# Substitutions in an antibody Fv directed at a bacterial TUDOR domain

A surface of charged side chains and exposed loop backbone is difficult to bind, because each polar group that a binder buries loses its water and needs a new partner. Such a site is found on the target here, the hypervirulence associated protein TUDOR domain-containing protein of *Saccharomonospora xinjiangensis*. All structures and outcomes described are computed predictions, with no measurement behind them.

Target sequence: MTEFKKGDRVRWDAGNQSSVGTVEEKITSETRAAGRTVRASEEHPQYLVRSEKTGRTAVHHPDKLHKAD

Starting Fv: VH: QVQLQQSGTELMRPGASVKISCKAFGYTSTSGLMNWMKQRPGQGLDWIGYIITYSDYTTNNRKFKGKATLTVDRSSSTAYMELSSLTSEDSAVYYCARDDFASDAMAYWGQGTLVTVSA VL: DIVLTQSPTYLAVSLGQRATISCRASESVYEGGDDFLHWYQQKPGQPPKLLIYRASNLESGIPARFSGSGSRTDFTLTINPVETDDVATYYCQQFYDAPRTFGSGTKLEIK

This is the structural model for those sequences.
């Protein structure tokens, strides 16, 4: 199981582009984030990430995130 | 609920540098991005840049490249902006503002810091 | 850079009437079902205050007489009815792309 912590640098794909950013929160319950309702649980957590280039947030499942150097 | 308190008025001479602080109080755990803005008297707002406080990643508007340096001290919950090589063009009110992660809008603003540069 | 053009620069409105402020972006700020365009109010000697986020969402604590509409490049802030507390300068701001940019502002006055 891949786990991330606040401050980890990560990369992910967004549409046809790759993004790099920072993990800001682990989401384990229903919450408002990144302009939408995120339905996560402790069993199926999701991660709030912030893009370096735009400063916009996104929420992704852990399998979509990869550690970056 | 979140309050940002900036350092006080700065009276500066051309060629000097100044470092403005922005300290966060209260609930600050929802966002890791601090913005800085410049506003000349009677004028609009210019975005200087932001810092991602958890990673120290910064990006600046190219208009302020080499002028403004953004840093954070996580232990004191304080963000800093240093303005170098001051000229009269740098005389303005400077604001810090933090995003809310649900909206990605600048929901929390400091009170502003007046910087005056005169010969 | 995305340029935000506000109109009018100055707006005088009678108490109780509707004020309409326009913001036009030089390129679309729409992506993924959202418009990355925000509205702020600024009174003299104060920092800006967030009113509307993502084009049409009312910020908590802001009166319902403020509303936002539009998409992509054309956006509107509406104040209806206008009250004396609304005398201020209003800015649109985009967060679609860096650098973040603001409109030049619209100053609302009571006539």
């Amino acid at each position: 199981m891949t786990e991330f912590k606040k401050g980890d640098r990560v990369r992910w794909d967004a549409g046809n582009q790759s993004s790099v950013g920072t993990v800001e929160e682990k989401i384990t319950s229903e919450t408002r984030a990144a302009g939408r309702t995120v339905r996560a649980s402790e069993e199926h957590p999701q991660y709030l990430v912030r893009s370096e280039k735009t400063g916009r947030t996104a929420v992704h499942h852990p399998d979509k995130l990869h550690k970056a150097d | 609920q979140v309050q940002l308190q900036q350092s006080g008025t700065e009276l500066m001479r051309p060629g000097a540098s100044v470092k403005i602080s922005c300290k966060a109080f209260g609930y600050t755990s929802t966002s890791g991005l601090m913005n800085w803005m410049k506003q000349r008297p009677g004028q609009g707002l210019d975005w200087i840049g932001y810092i991602i406080t958890y990673s120290d990643y910064t990006t600046n508007n190219r208009k302020f490249k080499g002028k403004a340096t953004l840093t954070v001290d996580r232990s004191s919950s304080t963000a800093y902006m240093e303005l170098s090589s001051l000229t009269s063009e740098d005389s303005a009110v400077y604001y810090c503002a933090r995003d809310d992660f649900a909206s990605d809008a600048m929901a929390y603003w400091g009170q502003g810091t007046l910087v005056t540069v005169s010969a | 850079d995305i340029v935000l053009t506000q109109s009018p620069t100055y707006l005088a409105v009678s108490l109780g009437q509707r004020a309409t402020i326009s913001c036009r972006a030089s390129e679309s700020v729409y992506e993924g079902g959202d418009d990355f365009l925000h509205w702020y109010q600024q009174k003299p000697g104060q920092p800006p205050k967030l009113l509307i986020y993502r084009a049409s969402n009312l910020e908590s604590g802001i009166p319902a007489r403020f509303s936002g509409s539009g998409s992509r490049t054309d956006f509107t802030l509406t104040i209806n009815p206008v009250e004396t507390d609304d005398v201020a300068t209003y800015y649109c701001q985009q967060f679609y792309d860096a650098p973040r940019t603001f409109g030049s502002g619209t100053k609302l006055e009571i006539k």

Numbering is sequential along each chain. Binder residues are marked VH or VL, and unmarked residues belong to the target. Each variant is made from, and compared with, the best design so far, called the reference.

## CDR-L3 and CDR-H2 around the Glu52–Arg56 turn

VL Phe95Ile replaces a ring that rests against target Arg56. Introduced into the starting design, it produces a predicted gain in binding and becomes the reference. The isoleucine still lies against Arg56 and adds a backbone hydrogen bond to it. VL Arg100 now bonds to the Thr54 backbone, while VL Arg54 loses contact with Gly35. The smaller side chain may let CDR-L3 settle closer to the turn.

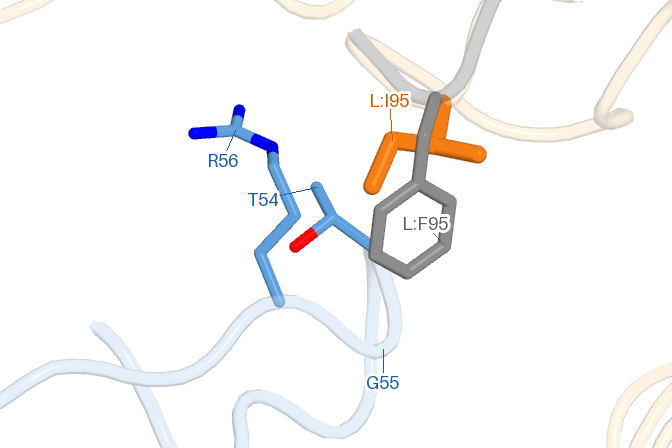
VL Phe95Ile beside target Thr54, Gly55 and Arg56, with the old side chain in gray, the new one in orange and target residues in blue. The close-ups each come from a single predicted structure, whose polar contacts are dashed; the discussion ignores those that don't recur across predictions.

VH Leu33Ile/Tyr50Phe/Ile52Val alters a leucine touching Arg50 and Gly55, a tyrosine hydrogen-bonded to the backbone from Glu52 to Gly55, and an isoleucine covering Thr22, Arg50 and Glu52. The model returns impaired binding. The phenylalanine keeps the ring contacts but has no hydroxyl for the bonds, VH Ile33 reaches only Arg50, and VH Val52 has no lasting contact. Any of these losses could contribute.

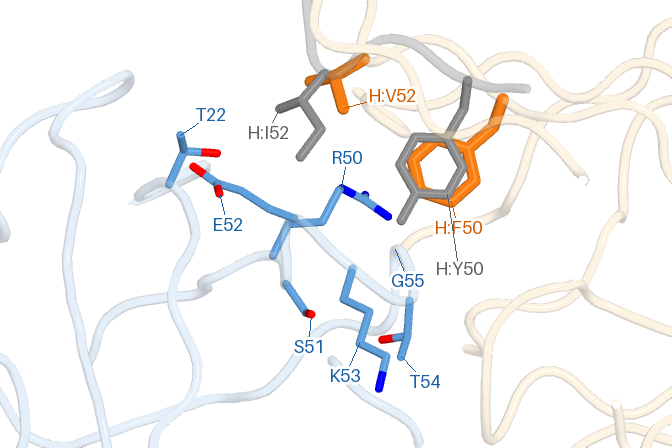
VH Tyr50Phe/Ile52Val with target Thr22 and Arg50 through Gly55.

VL Arg100Thr removes the arginine that bonds to the Thr54 backbone. This variant is predicted to engage the target far less strongly than the reference does. No reliable bound arrangement emerges, so its contacts cannot be read, although threonine is plausibly too short to reach the turn.

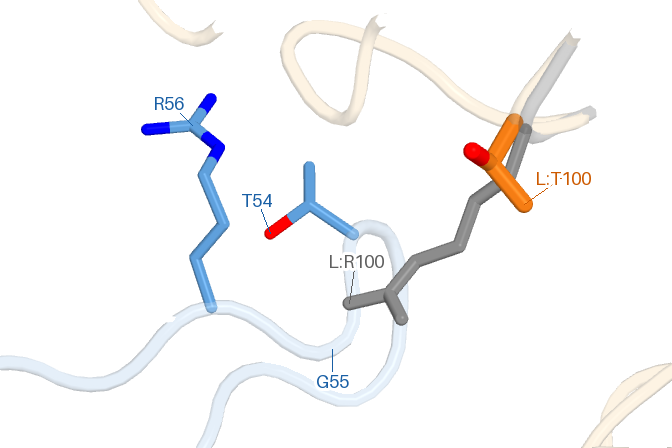
VL Arg100Thr, laid onto the earlier design's pose, near target Thr54, Gly55 and Arg56.

## The edges of the site and the partners of Arg50

VH Tyr54Leu/Ala102Val changes a tyrosine lying on Lys6 and Glu24 and an alanine whose backbone bonds to that of Gly35. The pair improves predicted affinity and is carried forward. The leucine adds Gly7 to the earlier contacts, the valine keeps the backbone bond and meets Arg32, and VH Ser31 comes against Glu24. Aliphatic groups may fit these edges more closely, but neither substitution is tested alone.

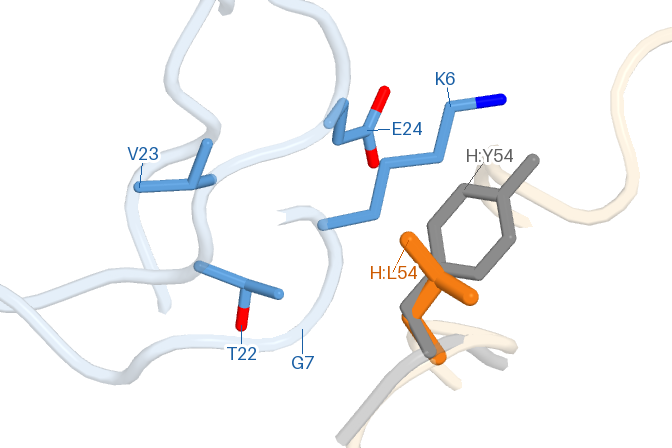
VH Tyr54Leu with target Lys6, Gly7 and Thr22 through Glu24.

The next variant combines VH Asp104Ser with VL Asp97Ser/Arg100Lys. VH Asp104 forms a salt bridge with Arg50 and hydrogen bonds with Thr57, VL Asp97 grazes Thr54, and VL Arg100 bonds to the Thr54 backbone. Compared with the reference, the variant is the weaker binder in the model. VH Ser104, VL Ser97 and VL Lys100 only brush Thr57, Arg56 and Thr54, respectively. The lost polar bonds are the likely cost.

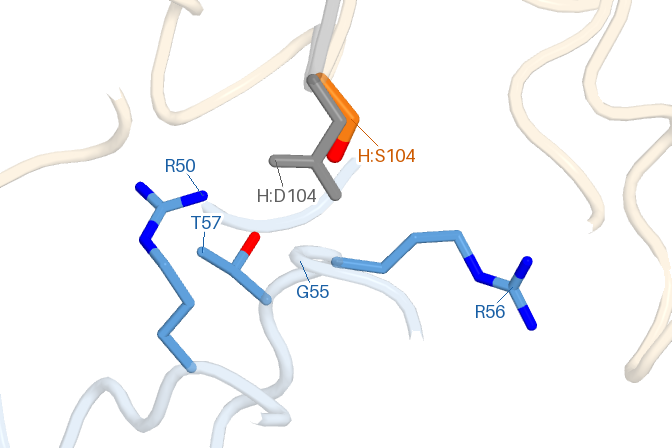
VH Asp104Ser with target Arg50, Gly55, Arg56 and Thr57.

VH Asp99Thr, made together with VL Phe36Tyr/Asp97Ser, replaces another salt-bridge partner of Arg50. In VL, the phenylalanine leans on Arg56 and the aspartate grazes Thr54. Introduced into the reference, the set produces a computed gain in binding, and all three substitutions are kept. VH Thr99 scarcely meets Arg50, VL Tyr36 stays against Arg56, and VL Ser97 skims it. These contacts do not explain the gain, but they suggest that this salt bridge is dispensable while VH Asp104 remains.

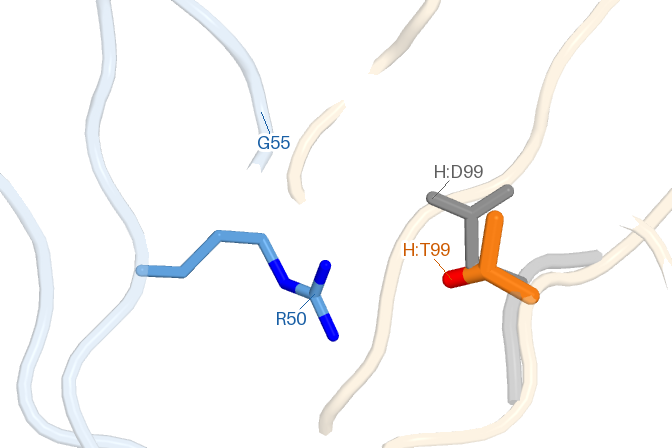
VH Asp99Thr with target Arg50 and Gly55.

## The Arg50–Thr57 hairpin and the Ala34–Gly35 loop

VH Leu33Ser with VL Arg54Tyr changes the leucine over Arg50 and Gly55 and an arginine that, in this reference, again rests on Gly35. The model gives severely impaired binding. The serine hardly reaches Arg50, the tyrosine lies on Ala34 and Gly35, and VL Ile95 loses its bond to Arg56, although backbone bonds appear elsewhere. Either lost nonpolar cover or a poorly accommodated ring could be responsible.

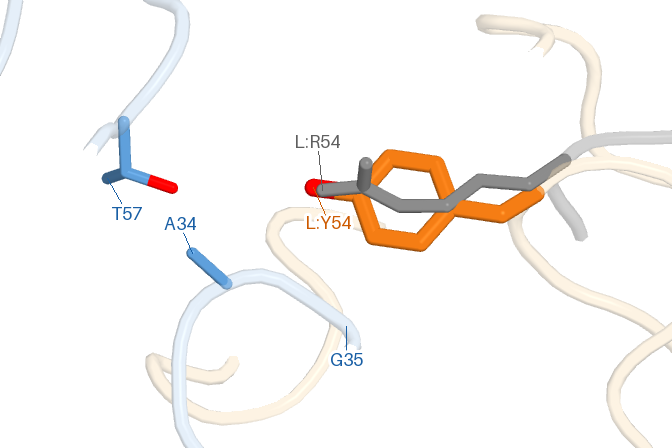
VL Arg54Tyr with target Ala34, Gly35 and Thr57.

VH Ile52Pro replaces the side chain spanning Thr22, Arg50 and Glu52. The variant is expected to engage the target less strongly than the reference does. Proline makes no persistent contact, and VH Tyr50 loses its bonds to the Glu52–Thr54 backbone, which suggests a shift in CDR-H2. New hydrogen bonds from CDR-H1 to Lys6, Glu24 and Glu25 apparently do not compensate.

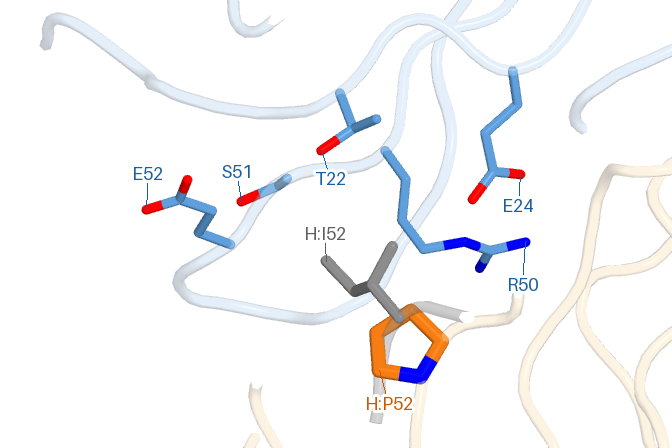
VH Ile52Pro with target Thr22, Glu24 and Arg50 through Glu52.

VH Asp104Thr removes the carboxylate that links Arg50 and Thr57. It greatly weakens predicted affinity. The threonine touches Thr54 instead, VH Tyr50 loses its bonds to Lys53 and Thr54, and VH Phe101 leaves Ala33. With VH Asp99 already replaced, Arg50 has no salt bridge to the binder, which may explain the rearrangement.

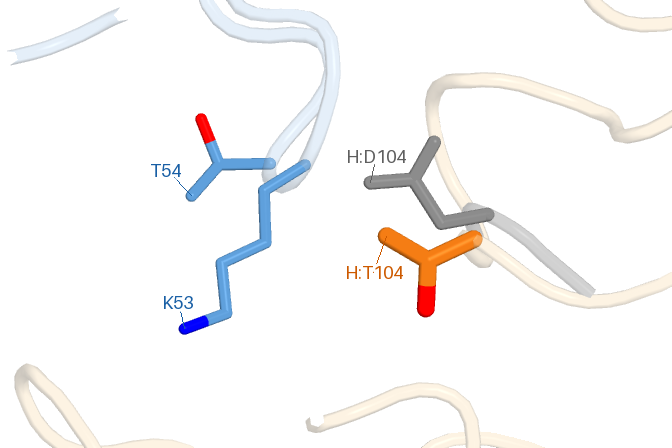
VH Asp104Thr, with the old binder laid onto the new pose, near target Lys53 and Thr54.

VL Tyr36Asn exchanges the ring beside Arg56 for a small amide. The variant is modelled as neither stronger nor weaker than the reference, which keeps its tyrosine. Asparagine also lies against Arg56, so an aromatic ring seems unnecessary here.

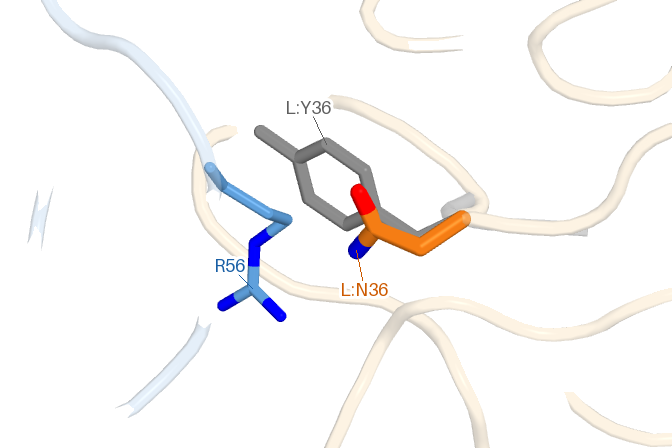
VL Tyr36Asn with target Arg56.

VH Leu33Val/Tyr50Trp alters the leucine on Arg50 and Gly55 and the tyrosine bonded to the turn backbone. In the reference background, the pair produces a predicted loss in binding. Valine retains only Arg50, and tryptophan covers Lys53 through Gly55 without hydrogen bonding. A larger ring probably cannot stand in for the hydroxyl, though the valine may share the blame.

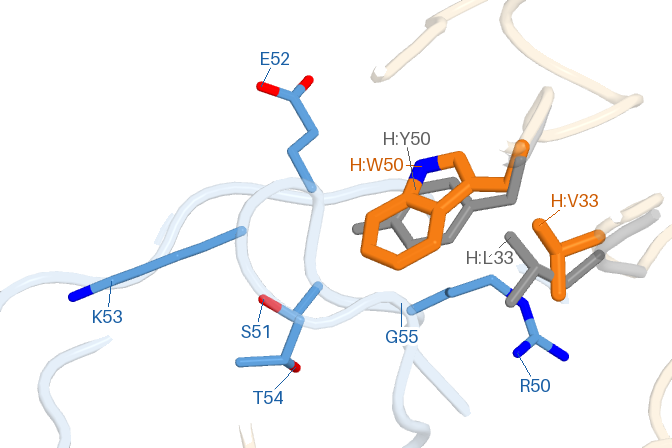
VH Leu33Val/Tyr50Trp with target Arg50 through Gly55.

VH Leu33Val/Tyr50Ile with VL Arg54Lys changes the same VH residues and the arginine on Gly35. Modelled binding is heavily impaired. Valine again misses Gly55, isoleucine only skirts the turn, and lysine bonds to the Ala34 backbone. VH Thr59 and VL Arg100 pick up bonds to the turn backbone. Losing both ring and hydroxyl may account for the large drop, but the lysine's effect cannot be separated.

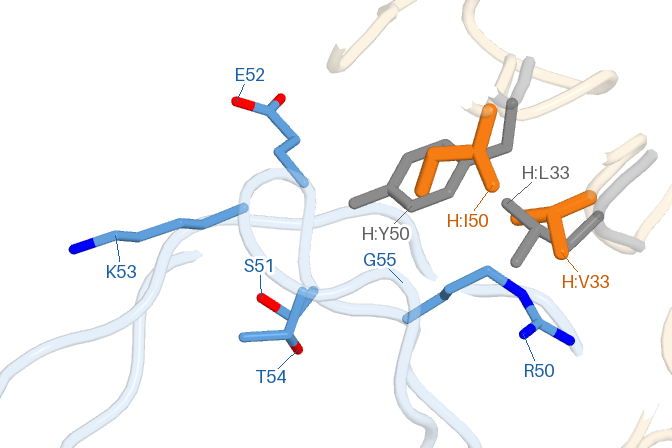
VH Leu33Val/Tyr50Ile with target Arg50 through Gly55.

VL Arg54Tyr, now alone, replaces the arginine resting on Gly35. The variant is predicted to engage the target much less strongly than the reference does. Its placement on the target is too uncertain to supply an explanation. The substitution is nevertheless harmful by itself in the model, so its earlier pairing with VH Leu33Ser says little about the serine.

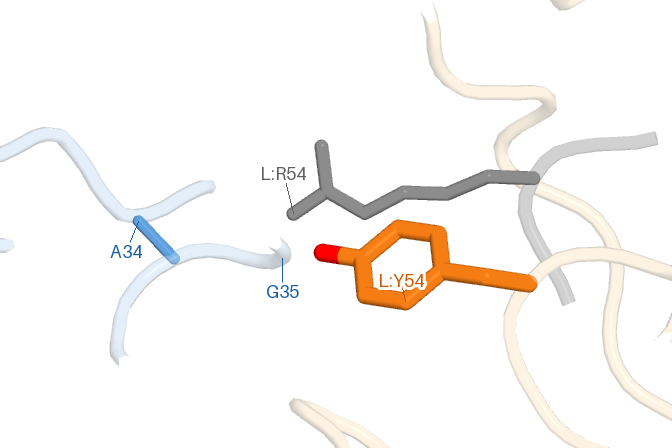
VL Arg54Tyr with target Ala34 and Gly35.

## CDR-H1 and CDR-H2 over Thr22 and Glu24

VH Gly32Glu/Ser55Asn changes a glycine in marginal contact with Glu24 and Arg50 and a serine that both bonds to and nestles against Thr22. The pair weakens computed affinity. The glutamate gains a salt bridge to Lys6 and a backbone hydrogen bond to Glu24, the asparagine keeps only the hydrogen bond to Thr22, and VH Ser31 leaves Glu24. Placing an acid against Glu24, or loosening the fit at Thr22, may outweigh the new ion pair.

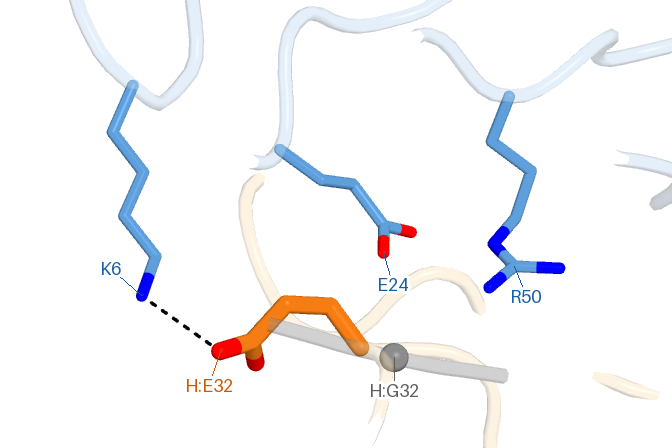
VH Gly32Glu with target Lys6, Glu24 and Arg50.

VH Ile52Tyr/Tyr57Phe replaces the isoleucine over Thr22, Arg50 and Glu52 and a tyrosine lying on Glu52. Set against the reference, this variant is predicted to be by far the weaker binder. VH Tyr52 bonds to Glu24 but leaves Glu52, which VH Phe57 now hardly touches. Although CDR-L2 gains contacts with Arg32 and Ala34, VH Tyr50 loses its bonds to the Glu52–Thr54 backbone. The same loss accompanies VH Ile52Pro, suggesting that the isoleucine helps to position that tyrosine.

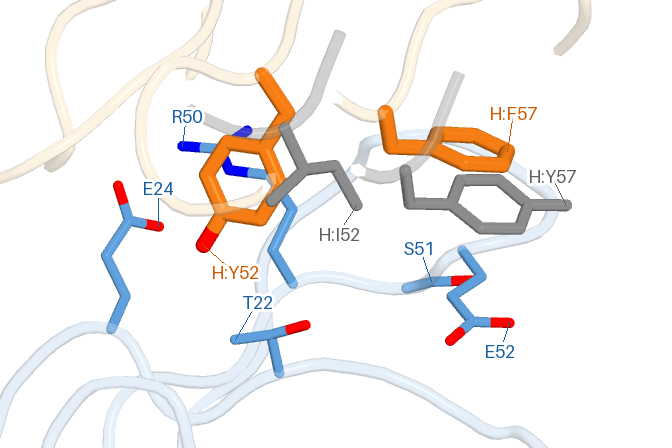
VH Ile52Tyr/Tyr57Phe with target Thr22, Glu24 and Arg50 through Glu52.

## The interface as a whole

The best design carries VH Tyr54Leu/Asp99Thr/Ala102Val and VL Phe36Tyr/Phe95Ile/Asp97Ser. It is predicted to bind far better than the starting Fv, and its interface is modelled with confidence.

Final Fv: VH: QVQLQQSGTELMRPGASVKISCKAFGYTSTSGLMNWMKQRPGQGLDWIGYIITLSDYTTNNRKFKGKATLTVDRSSSTAYMELSSLTSEDSAVYYCARTDFVSDAMAYWGQGTLVTVSA VL: DIVLTQSPTYLAVSLGQRATISCRASESVYEGGDDYLHWYQQKPGQPPKLLIYRASNLESGIPARFSGSGSRTDFTLTINPVETDDVATYYCQQIYSAPRTFGSGTKLEIK

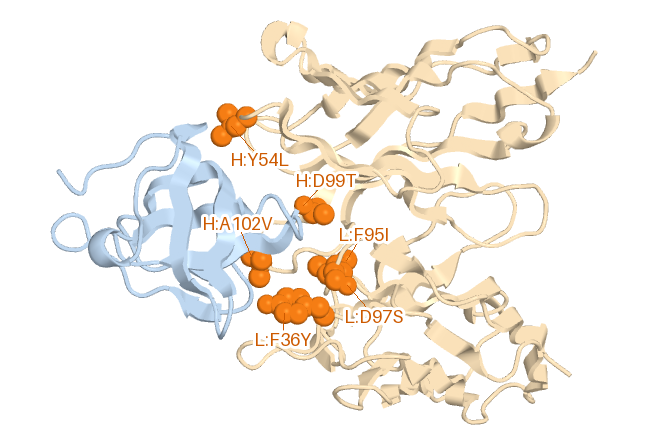
The whole final complex, with the target in pale blue, the binder in pale orange and side chains that differ from the start as orange spheres.

The predictions favor a binder that satisfies the polar groups of the Arg50–Thr57 hairpin. Aspartate at VH 104 pairs with Arg50 and Thr57, while tyrosine at VH 50 and arginine at VL 100 bond to the turn backbone. Arg56 is held by a salt bridge from VL Glu31 and by backbone bonds from VL Tyr96 and VL Ile95, the latter preferred over phenylalanine. VL 36 accepts either tyrosine or asparagine.

Around this core, the favored side chains are largely aliphatic: leucine at VH 33, isoleucine at VH 52, and leucine at VH 54 together with valine at VH 102. VH Phe101 and VL Arg54 hold the Ala34–Gly35 loop. The preferences at VH 33 and VH 50 rest only on combined substitutions.

The predictions argue against threonine at VH 104 or VL 100, tyrosine at VL 54, proline at VH 52, and combinations that cost VH Tyr50 its hydrogen bonds. New contacts at the periphery do not make up for losses along the hairpin in these models.